# Mutating a nanobody against a Hydrogenophaga RND transporter

Our target is an RND transporter protein from Hydrogenophaga, or possibly one domain of it. The site spans several strands and adjoining loops, where a methionine-rich stretch lies among charged side chains.

Here is the target: MHQPSSRTLQRLAARLATTVLIGSATIAHSQTAPPAPASPAASPAASLPLVAAEVRKVDLRAGKITLKHGEIPNLEMPPMTMVFVVEDAALLDQLKPGDRVKFTADKRLGSYKVLTLQRDE

And here is our starting binder, a nanobody: EVQLVESGGGLVQTGGSLRLSCTASGSTLSGFMTGWYRQVPGTQYELVAGILSDGSTFYEDSVKGRFTISRDNAKNTLYLQMNSLKPEDTGMYYCAGDFAGTEKFSWGQGTQVTVSS

Modelled complex:
């Protein structure tokens, strides 16, 4: 019938077009901004878009968090609820279902991982 | 190009069961994060059940114990067995995930599940 996300298609096109600014801009740091970018090559967490979310579940033993999140442009994800891996358990400390957070995430070694996370309230 | 085709939705009474199937072509399901997402129009997609890239499974709390996700790698098919269905389970169910050879999260066209009281 239809593709469920027109925004995914938009982001795909835009990111592909400007992607490979990686090299030379990398060091300018850090901020020329975030290259609309990009890339990476394991972009530094600070350059990834910060995304709002609501915590739906925290699993400290498994190192996972379920987030109802807004759009994640670098992953071409629409607003959705998804499970992320969190390797740094300190990021999960004191979080509870219902908390509002801002976070960055990327795909690493075949998994979707939270790289930074902070409570909104 | 990865294509995902869902089937098995339909109208069922409260307490009934359905089995959803999702067959992938253009890539394999094994080794990649795949799952079933539900949407009521005008709302966000919510992960109902998933198989993560490390093989572990996830279930939304409201479906745990009633739904079972599984994968048949030889048939390249993802399943969702839905038992003890409730009206709250009504929605469009999408198979979705990340796959080799794609730059984006891939989605099927959806299959409607309607649970009447």
């Amino acid at each position: 019938m239809h593709q469920p996300s027109s925004r995914t298609l938009q982001r795909l096109a835009a990111r592909l077009a400007t992607t490979v600014l990686i090299g030379s801009a990398t060091i300018a740091h850090s901020q020329t901004a975030p290259p609309a970018p990009a890339s990476p090559a394991a972009s530094p967490a600070a350059s990834l878009p910060l995304v709002a979310a609501e915590v739906r579940k925290v699993d400290l033993r498994a190192g996972k968090i379920t987030l109802k999140h807004g759009e994640i442009p670098n992953l071409e994800m629409p607003p959705m609820t998804m499970v992320f891996v969190v390797e740094d358990a300190a990021l999960l400390d004191q979080l509870k279902p219902g908390d509002r957070v801002k976070f960055t995430a990327d795909k690493r070694l075949g998994s979707y991982k939270v790289l930074t996370l902070q409570r909104d309230e | 190009e990865v294509q995902l085709v869902e089937s098995g939705g339909g109208l069922v009474q409260t307490g009934g069961s359905l089995r959803l199937s999702c067959t992938a072509s253009g890539s394999t399901l094994s080794g990649f994060m795949t799952g079933w997402y539900r949407q009521v129009p005008g709302t966000q997609y919510e992960l109902v059940a998933g198989i993560l890239s490390d093989g572990s499974t996830f279930y939304e709390d409201s479906v745990k114990g009633r739904f079972t996700i599984s994968r048949d790698n030889a048939k390249n098919t993802l399943y969702l067995q839905m038992n003890s269905l409730k009206p709250e389970d009504t929605g469009m169910y999408y198979c979705a995930g990340d796959f080799a050879g794609t730059e984006k999260f891939s989605w099927g066209q959806g299959t409607q599940v309607t649970v009447s009281s």

Every structure and outcome we discuss is computed, and nothing has been measured in a laboratory. Numbering runs sequentially along each chain. Each design is built from, and compared with, the best so far, which we call the incumbent.

1. We begin in CDR2 with p.Asp54Glu, and the predicted effect is negative. The binder's Asp54 only grazes target Lys64. Glutamate keeps the charge and adds length, but the variant cannot be placed reliably, so the contacts offer no explanation.

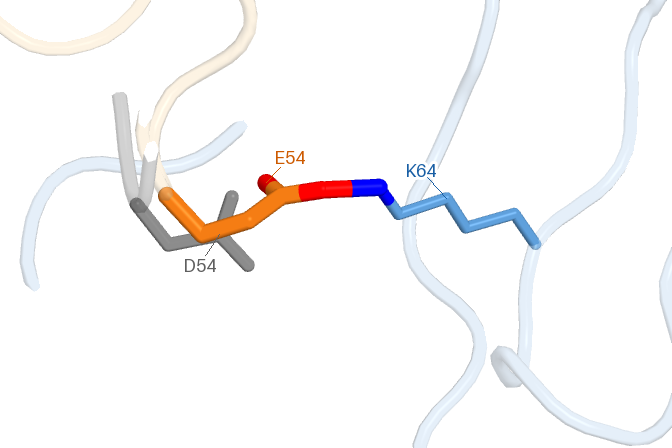
Here is p.Asp54Glu beside target Lys64, with the old side chain gray, the new one orange and the target blue. Here and below, any dashes link polar atoms that lie close in one sampled model; the text goes by what most predictions agree on, which may be fewer bonds.

2. In CDR3, p.Thr102Val leaves the prediction about the same. Threonine has no steady partner, and the similarly sized valine merely brushes target Lys107. The starting design remains the incumbent.

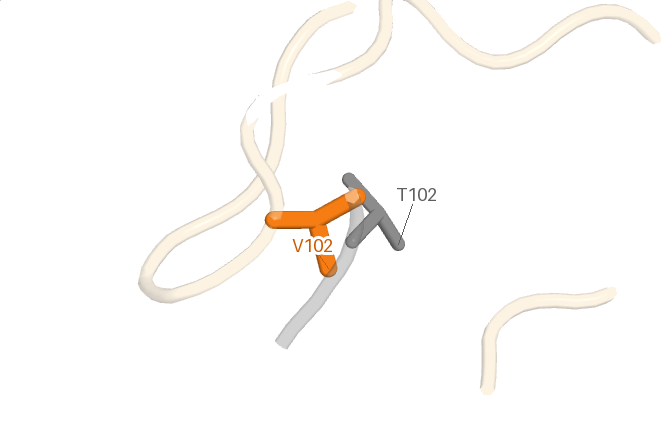
We see p.Thr102Val, with no target residue close enough to draw.

3. Back in CDR2, p.Leu52Phe has a neutral predicted effect. Leucine rests against target Lys64 and Val83, phenylalanine against Val83 alone. Binder Phe32 gains contact with target Met82 and binder Asp98 a hydrogen bond to target Tyr112, while binder Glu60 loses its salt bridge to target Arg56. These changes may cancel, and we keep leucine.

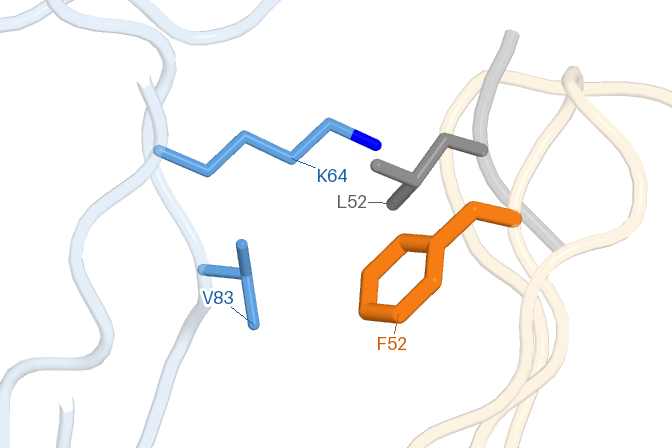
This is p.Leu52Phe with target Lys64 and Val83.

4. The design carrying p.Met33Glu/p.Ser53Asn, in CDR1 and CDR2, is predicted to bind far more weakly. In the incumbent, Met33 lies against target Met82, and Ser53 hydrogen-bonds to target Ser111. A charge beside that greasy methionine could be costly, but the variant has no dependable placement and we cannot separate the mutations.

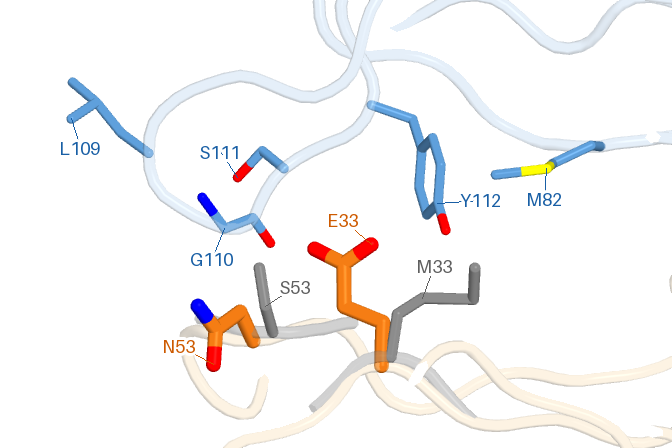
We see p.Met33Glu/p.Ser53Asn with target Met82, Ser111 and Tyr112.

5. For p.Ser56Lys/p.Asp98Gln, in CDR2 and CDR3, the predicted effect is strongly negative. Binder Ser56 hydrogen-bonds to target Lys64, while binder Asp98 forms a salt bridge with target Lys107 and touches Tyr112 nearby. No trustworthy arrangement emerges afterward. Both mutations make the binder more positive near target lysines, so either might be responsible.

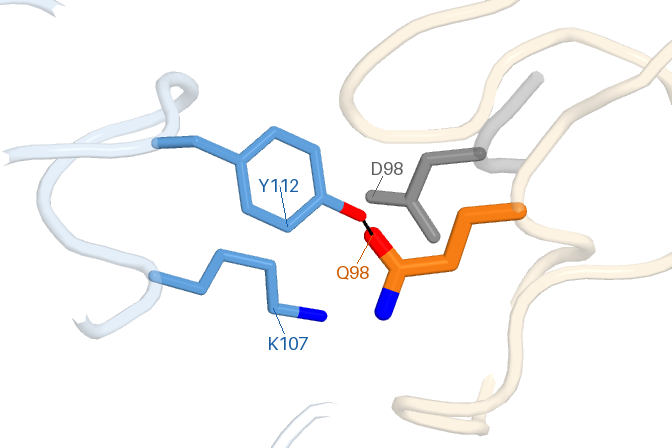
This view shows p.Asp98Gln with target Lys107 and Tyr112.

6. With p.Ser53Ala alone, the nanobody is predicted to bind more weakly. Alanine lacks the hydroxyl that links this CDR2 position to target Ser111. That is a plausible cause, although the variant's position on the target is uncertain.

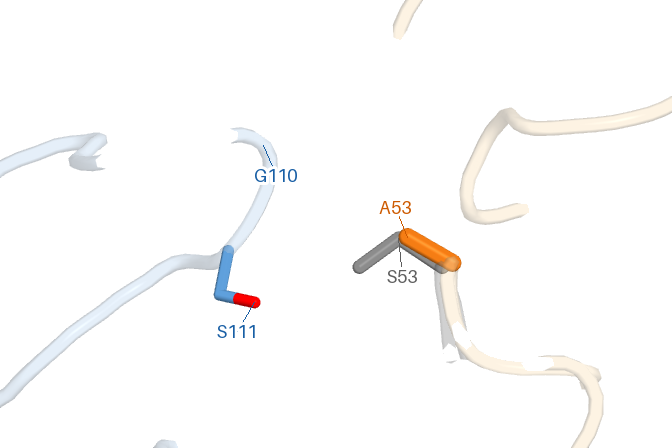
Here is p.Ser53Ala beside target Gly110 and Ser111.

7. Now take p.Phe32Tyr/p.Leu52Phe, in CDR1 and CDR2: it is predicted to bind more tightly and becomes the incumbent. Phe32 has no steady contact. As the binder shifts, Tyr32 settles among target Met82, Val83, Val85, Ser111 and Tyr112, and hydrogen-bonds to the Val83 backbone. Binder Phe52 behaves as in design 3, with the same changes at Asp98 and Glu60. Since that mutation alone is neutral, tyrosine probably supplies the gain, its ring suiting the nonpolar surface while its hydroxyl anchors it.

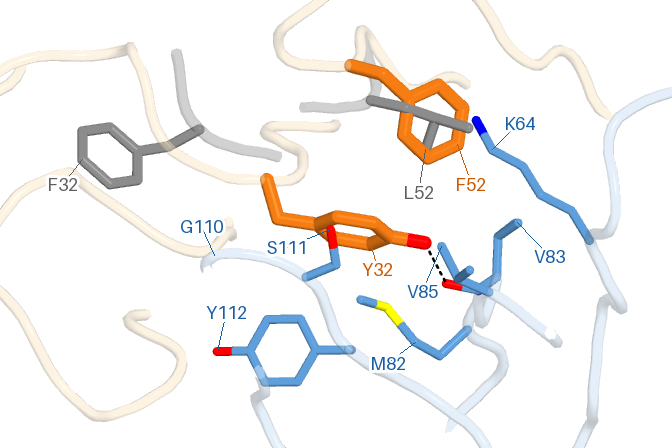
We see p.Phe32Tyr/p.Leu52Phe with target Lys64, Met82, Val83, Val85, Ser111 and Tyr112.

8. We revisit p.Thr102Val on this incumbent, and the predicted effect is strongly negative. The backbone of Thr102 now hydrogen-bonds to target Lys107, which valine only skims. The binder shifts, and its Tyr32 loses target Met82, Tyr112 and the bond to Val83. Valine has the same backbone as threonine, so the damage is probably indirect. Notice that a mutation's effect can depend on its background.

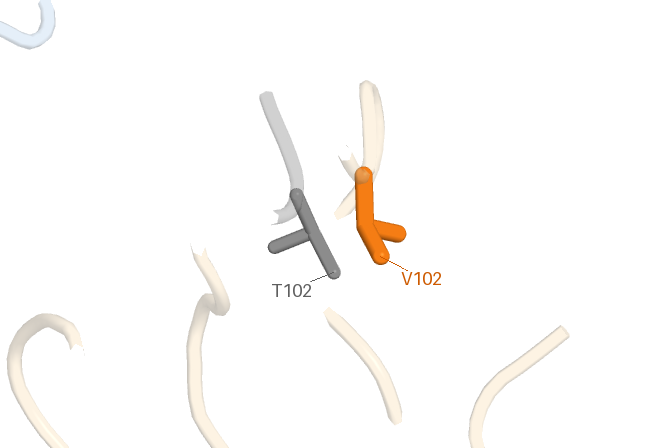
This is p.Thr102Val, with no target residue within drawing distance.

9. Combining p.Tyr32Val/p.Asp98Glu gives much weaker predicted binding. In a shifted complex, Val32 touches target Lys107, Gly110, Ser111 and Tyr112 but leaves the strand carrying Val83. Binder Glu98 retains the salt bridge to Lys107 but loses Tyr112, and binder Tyr37 and Leu47 lose contacts with target Thr81. Keeping the charge is apparently insufficient, though neither mutation is tested alone.

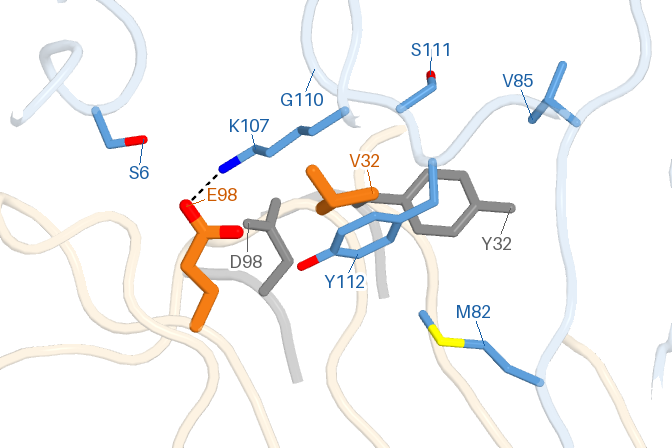
Here is p.Tyr32Val/p.Asp98Glu among target Met82, Val85, Lys107, Ser111 and Tyr112.

10. Within CDR3, p.Asp98Tyr/p.Lys104Arg has a negative predicted effect. Tyr98 leans on target Lys107 and Tyr112 without aspartate's salt bridge or hydrogen bond, whereas Arg104 preserves lysine's pairing with target Glu76. The binder shifts, regaining its Glu60 salt bridge and losing its Thr102 backbone bond. The missing acid is the likelier cause, but that is an inference.

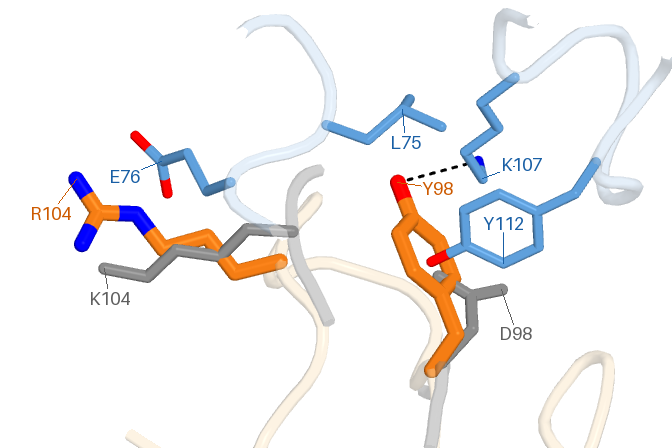
We see p.Asp98Tyr/p.Lys104Arg with target Glu76, Lys107 and Tyr112.

11. The design with p.Tyr32Asn/p.Phe105Asp is predicted to bind far more weakly. In the incumbent's CDR3, Phe105 nestles against target Met77, Met80, Met82 and Tyr112, sharing part of that surface with binder Tyr32. Small polar replacements probably cover it poorly, but we have no reliable structure and cannot divide the blame.

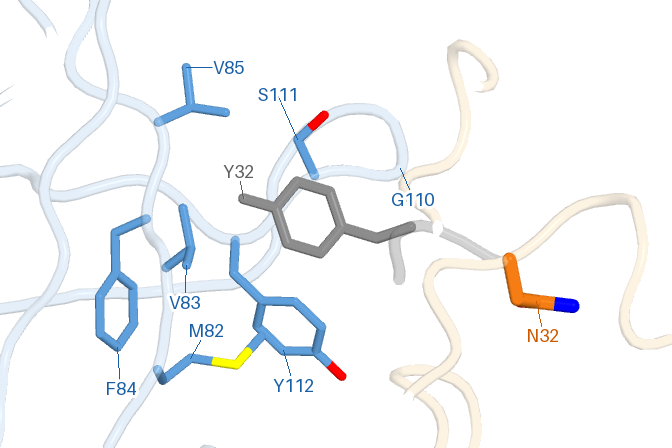
This view shows p.Tyr32Asn with target Met82, Val83, Val85, Ser111 and Tyr112.

12. Next comes p.Lys104Tyr, whose predicted effect is strongly negative. The salt bridge to target Glu76 disappears, and the nanobody docks differently, its tyrosine just grazing target Gln10, Lys107 and Tyr112. This suggests that a positive charge here helps position CDR3.

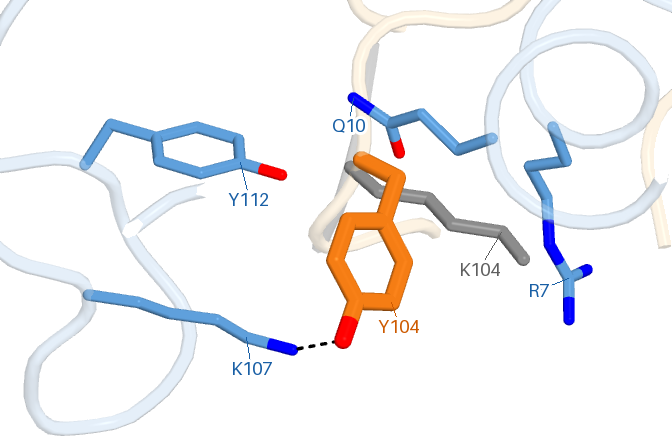
Here is p.Lys104Tyr with target Arg7, Gln10, Lys107 and Tyr112.

13. In CDR1, p.Leu29Phe has a positive predicted effect, and we carry it forward. Neither side chain steadily touches the target, and binder Thr102 actually loses its backbone bond to target Lys107. The contacts do not explain the gain; perhaps phenylalanine influences the loop's shape.

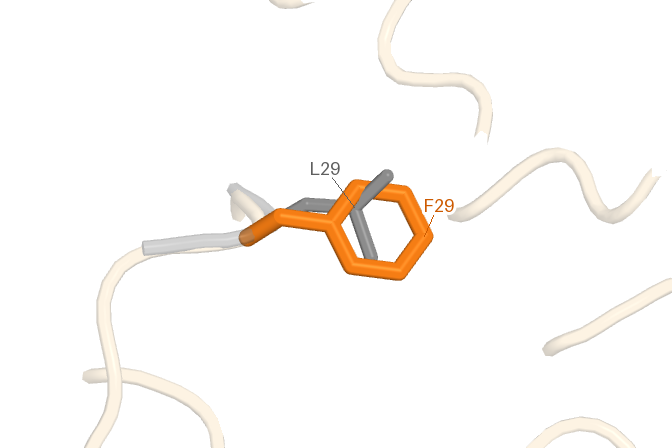
We see p.Leu29Phe, with no target residue near enough to appear.

14. With p.Phe58Ser in CDR2, predicted binding is weaker. The ring covers target Thr66 and Val83, whereas serine scarcely reaches target Lys57 and Val83. Binder Tyr32, Met33 and Tyr59 gain contacts, while Tyr45 and Trp107 lose some. The rearrangement apparently cannot replace a broad hydrophobic side chain.

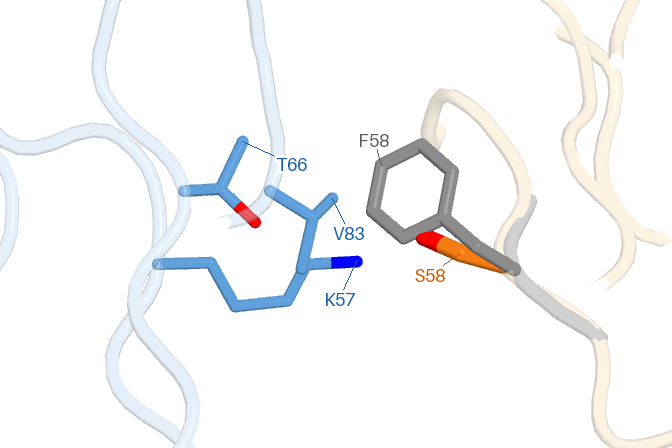
This is p.Phe58Ser beside target Lys57, Thr66 and Val83.

15. Nearby, p.Ser56Tyr gives a design predicted to bind more tightly, which becomes the incumbent. Serine now makes only glancing contact with target Lys64. Tyrosine reaches farther, lying against target Ala62 and Lys64 and hydrogen-bonding to target Asp59. Binder Asp54 also gains a salt bridge to that lysine, though binder Phe105 loses target Met77. The ring and hydroxyl seem well matched to this partly nonpolar, partly charged patch.

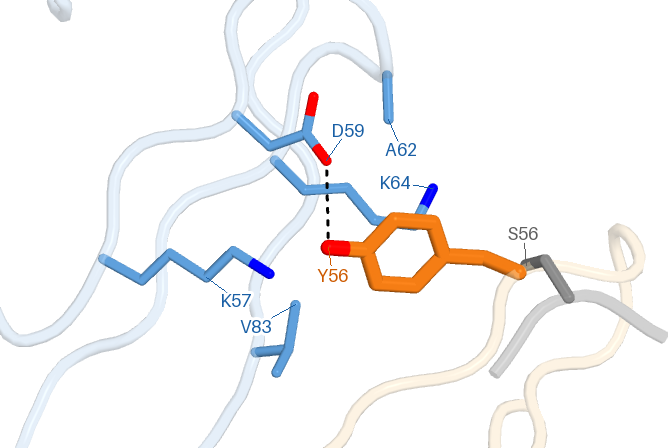
Here is p.Ser56Tyr with target Asp59, Ala62 and Lys64.

16. For p.Phe58Leu/p.Asp98Asn, the predicted effect is strongly negative. Leu58 keeps target Val83 but loses Thr66. Binder Asn98 trades the salt bridge with target Lys107 for a hydrogen bond, and bonds to the target's Gly110 backbone instead of Tyr112. Binder Tyr32 also loses its backbone anchor and some packing. Either mutation could start this disruption.

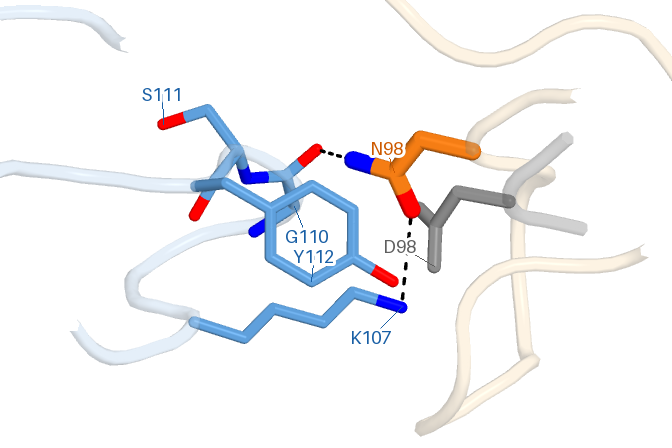
This view shows p.Asp98Asn with target Lys107, Gly110, Ser111 and Tyr112.

17. With p.Tyr32Glu, the nanobody is predicted to bind far more weakly. Glutamate touches and hydrogen-bonds to target Ser111 but abandons tyrosine's other partners. In the binder's framework, Tyr37 loses its bond to target Thr81, and Glu46 its salt bridges to target Arg56 and Lys68. CDR2 gains some contacts, yet a carboxylate seems a poor substitute on the largely nonpolar surface that tyrosine covers.

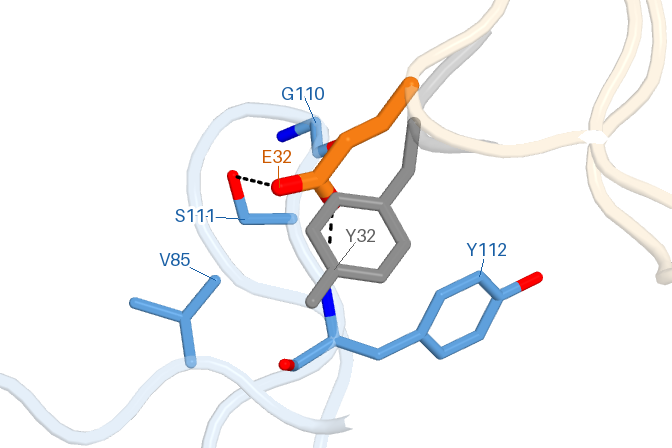
We see p.Tyr32Glu with target Val85, Gly110, Ser111 and Tyr112.

The best overall is design 15, which carries p.Leu29Phe/p.Phe32Tyr/p.Leu52Phe/p.Ser56Tyr and is predicted to bind far more tightly than the start.

Here is its sequence: EVQLVESGGGLVQTGGSLRLSCTASGSTFSGYMTGWYRQVPGTQYELVAGIFSDGYTFYEDSVKGRFTISRDNAKNTLYLQMNSLKPEDTGMYYCAGDFAGTEKFSWGQGTQVTVSS

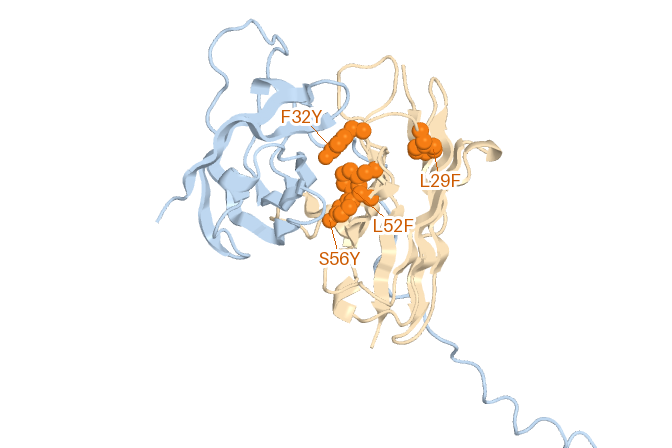
The whole final complex shows the target in pale blue and the binder in pale orange, with side chains that differ from the start as orange spheres.

So what does this target want? The predictions favor aromatic cover for its methionine-rich strand. Binder Tyr32 combines packing with a bond to the target's Val83 backbone, Phe58 covers target Thr66 and Val83, and Phe105 covers target Met80 and Met82. Framework residues Tyr37, Tyr45 and Trp107 also gather around that Met80, although no mutation tests them.

Around this core, the predictions favor complementary polar groups: Tyr56 toward target Asp59, Asp54 toward target Lys64, and probably Asp98 toward target Lys107, though Asp98 changes only alongside other mutations. They also favor keeping the binder's Ser53, Thr102 and Lys104. Position 52 accepts leucine or phenylalanine in the starting background, and Phe29 helps for reasons we cannot see.

Finally, the predictions argue against replacing the interface rings with small or charged side chains, against making the binder more positive near target lysines, and against assuming that a once-neutral mutation stays neutral.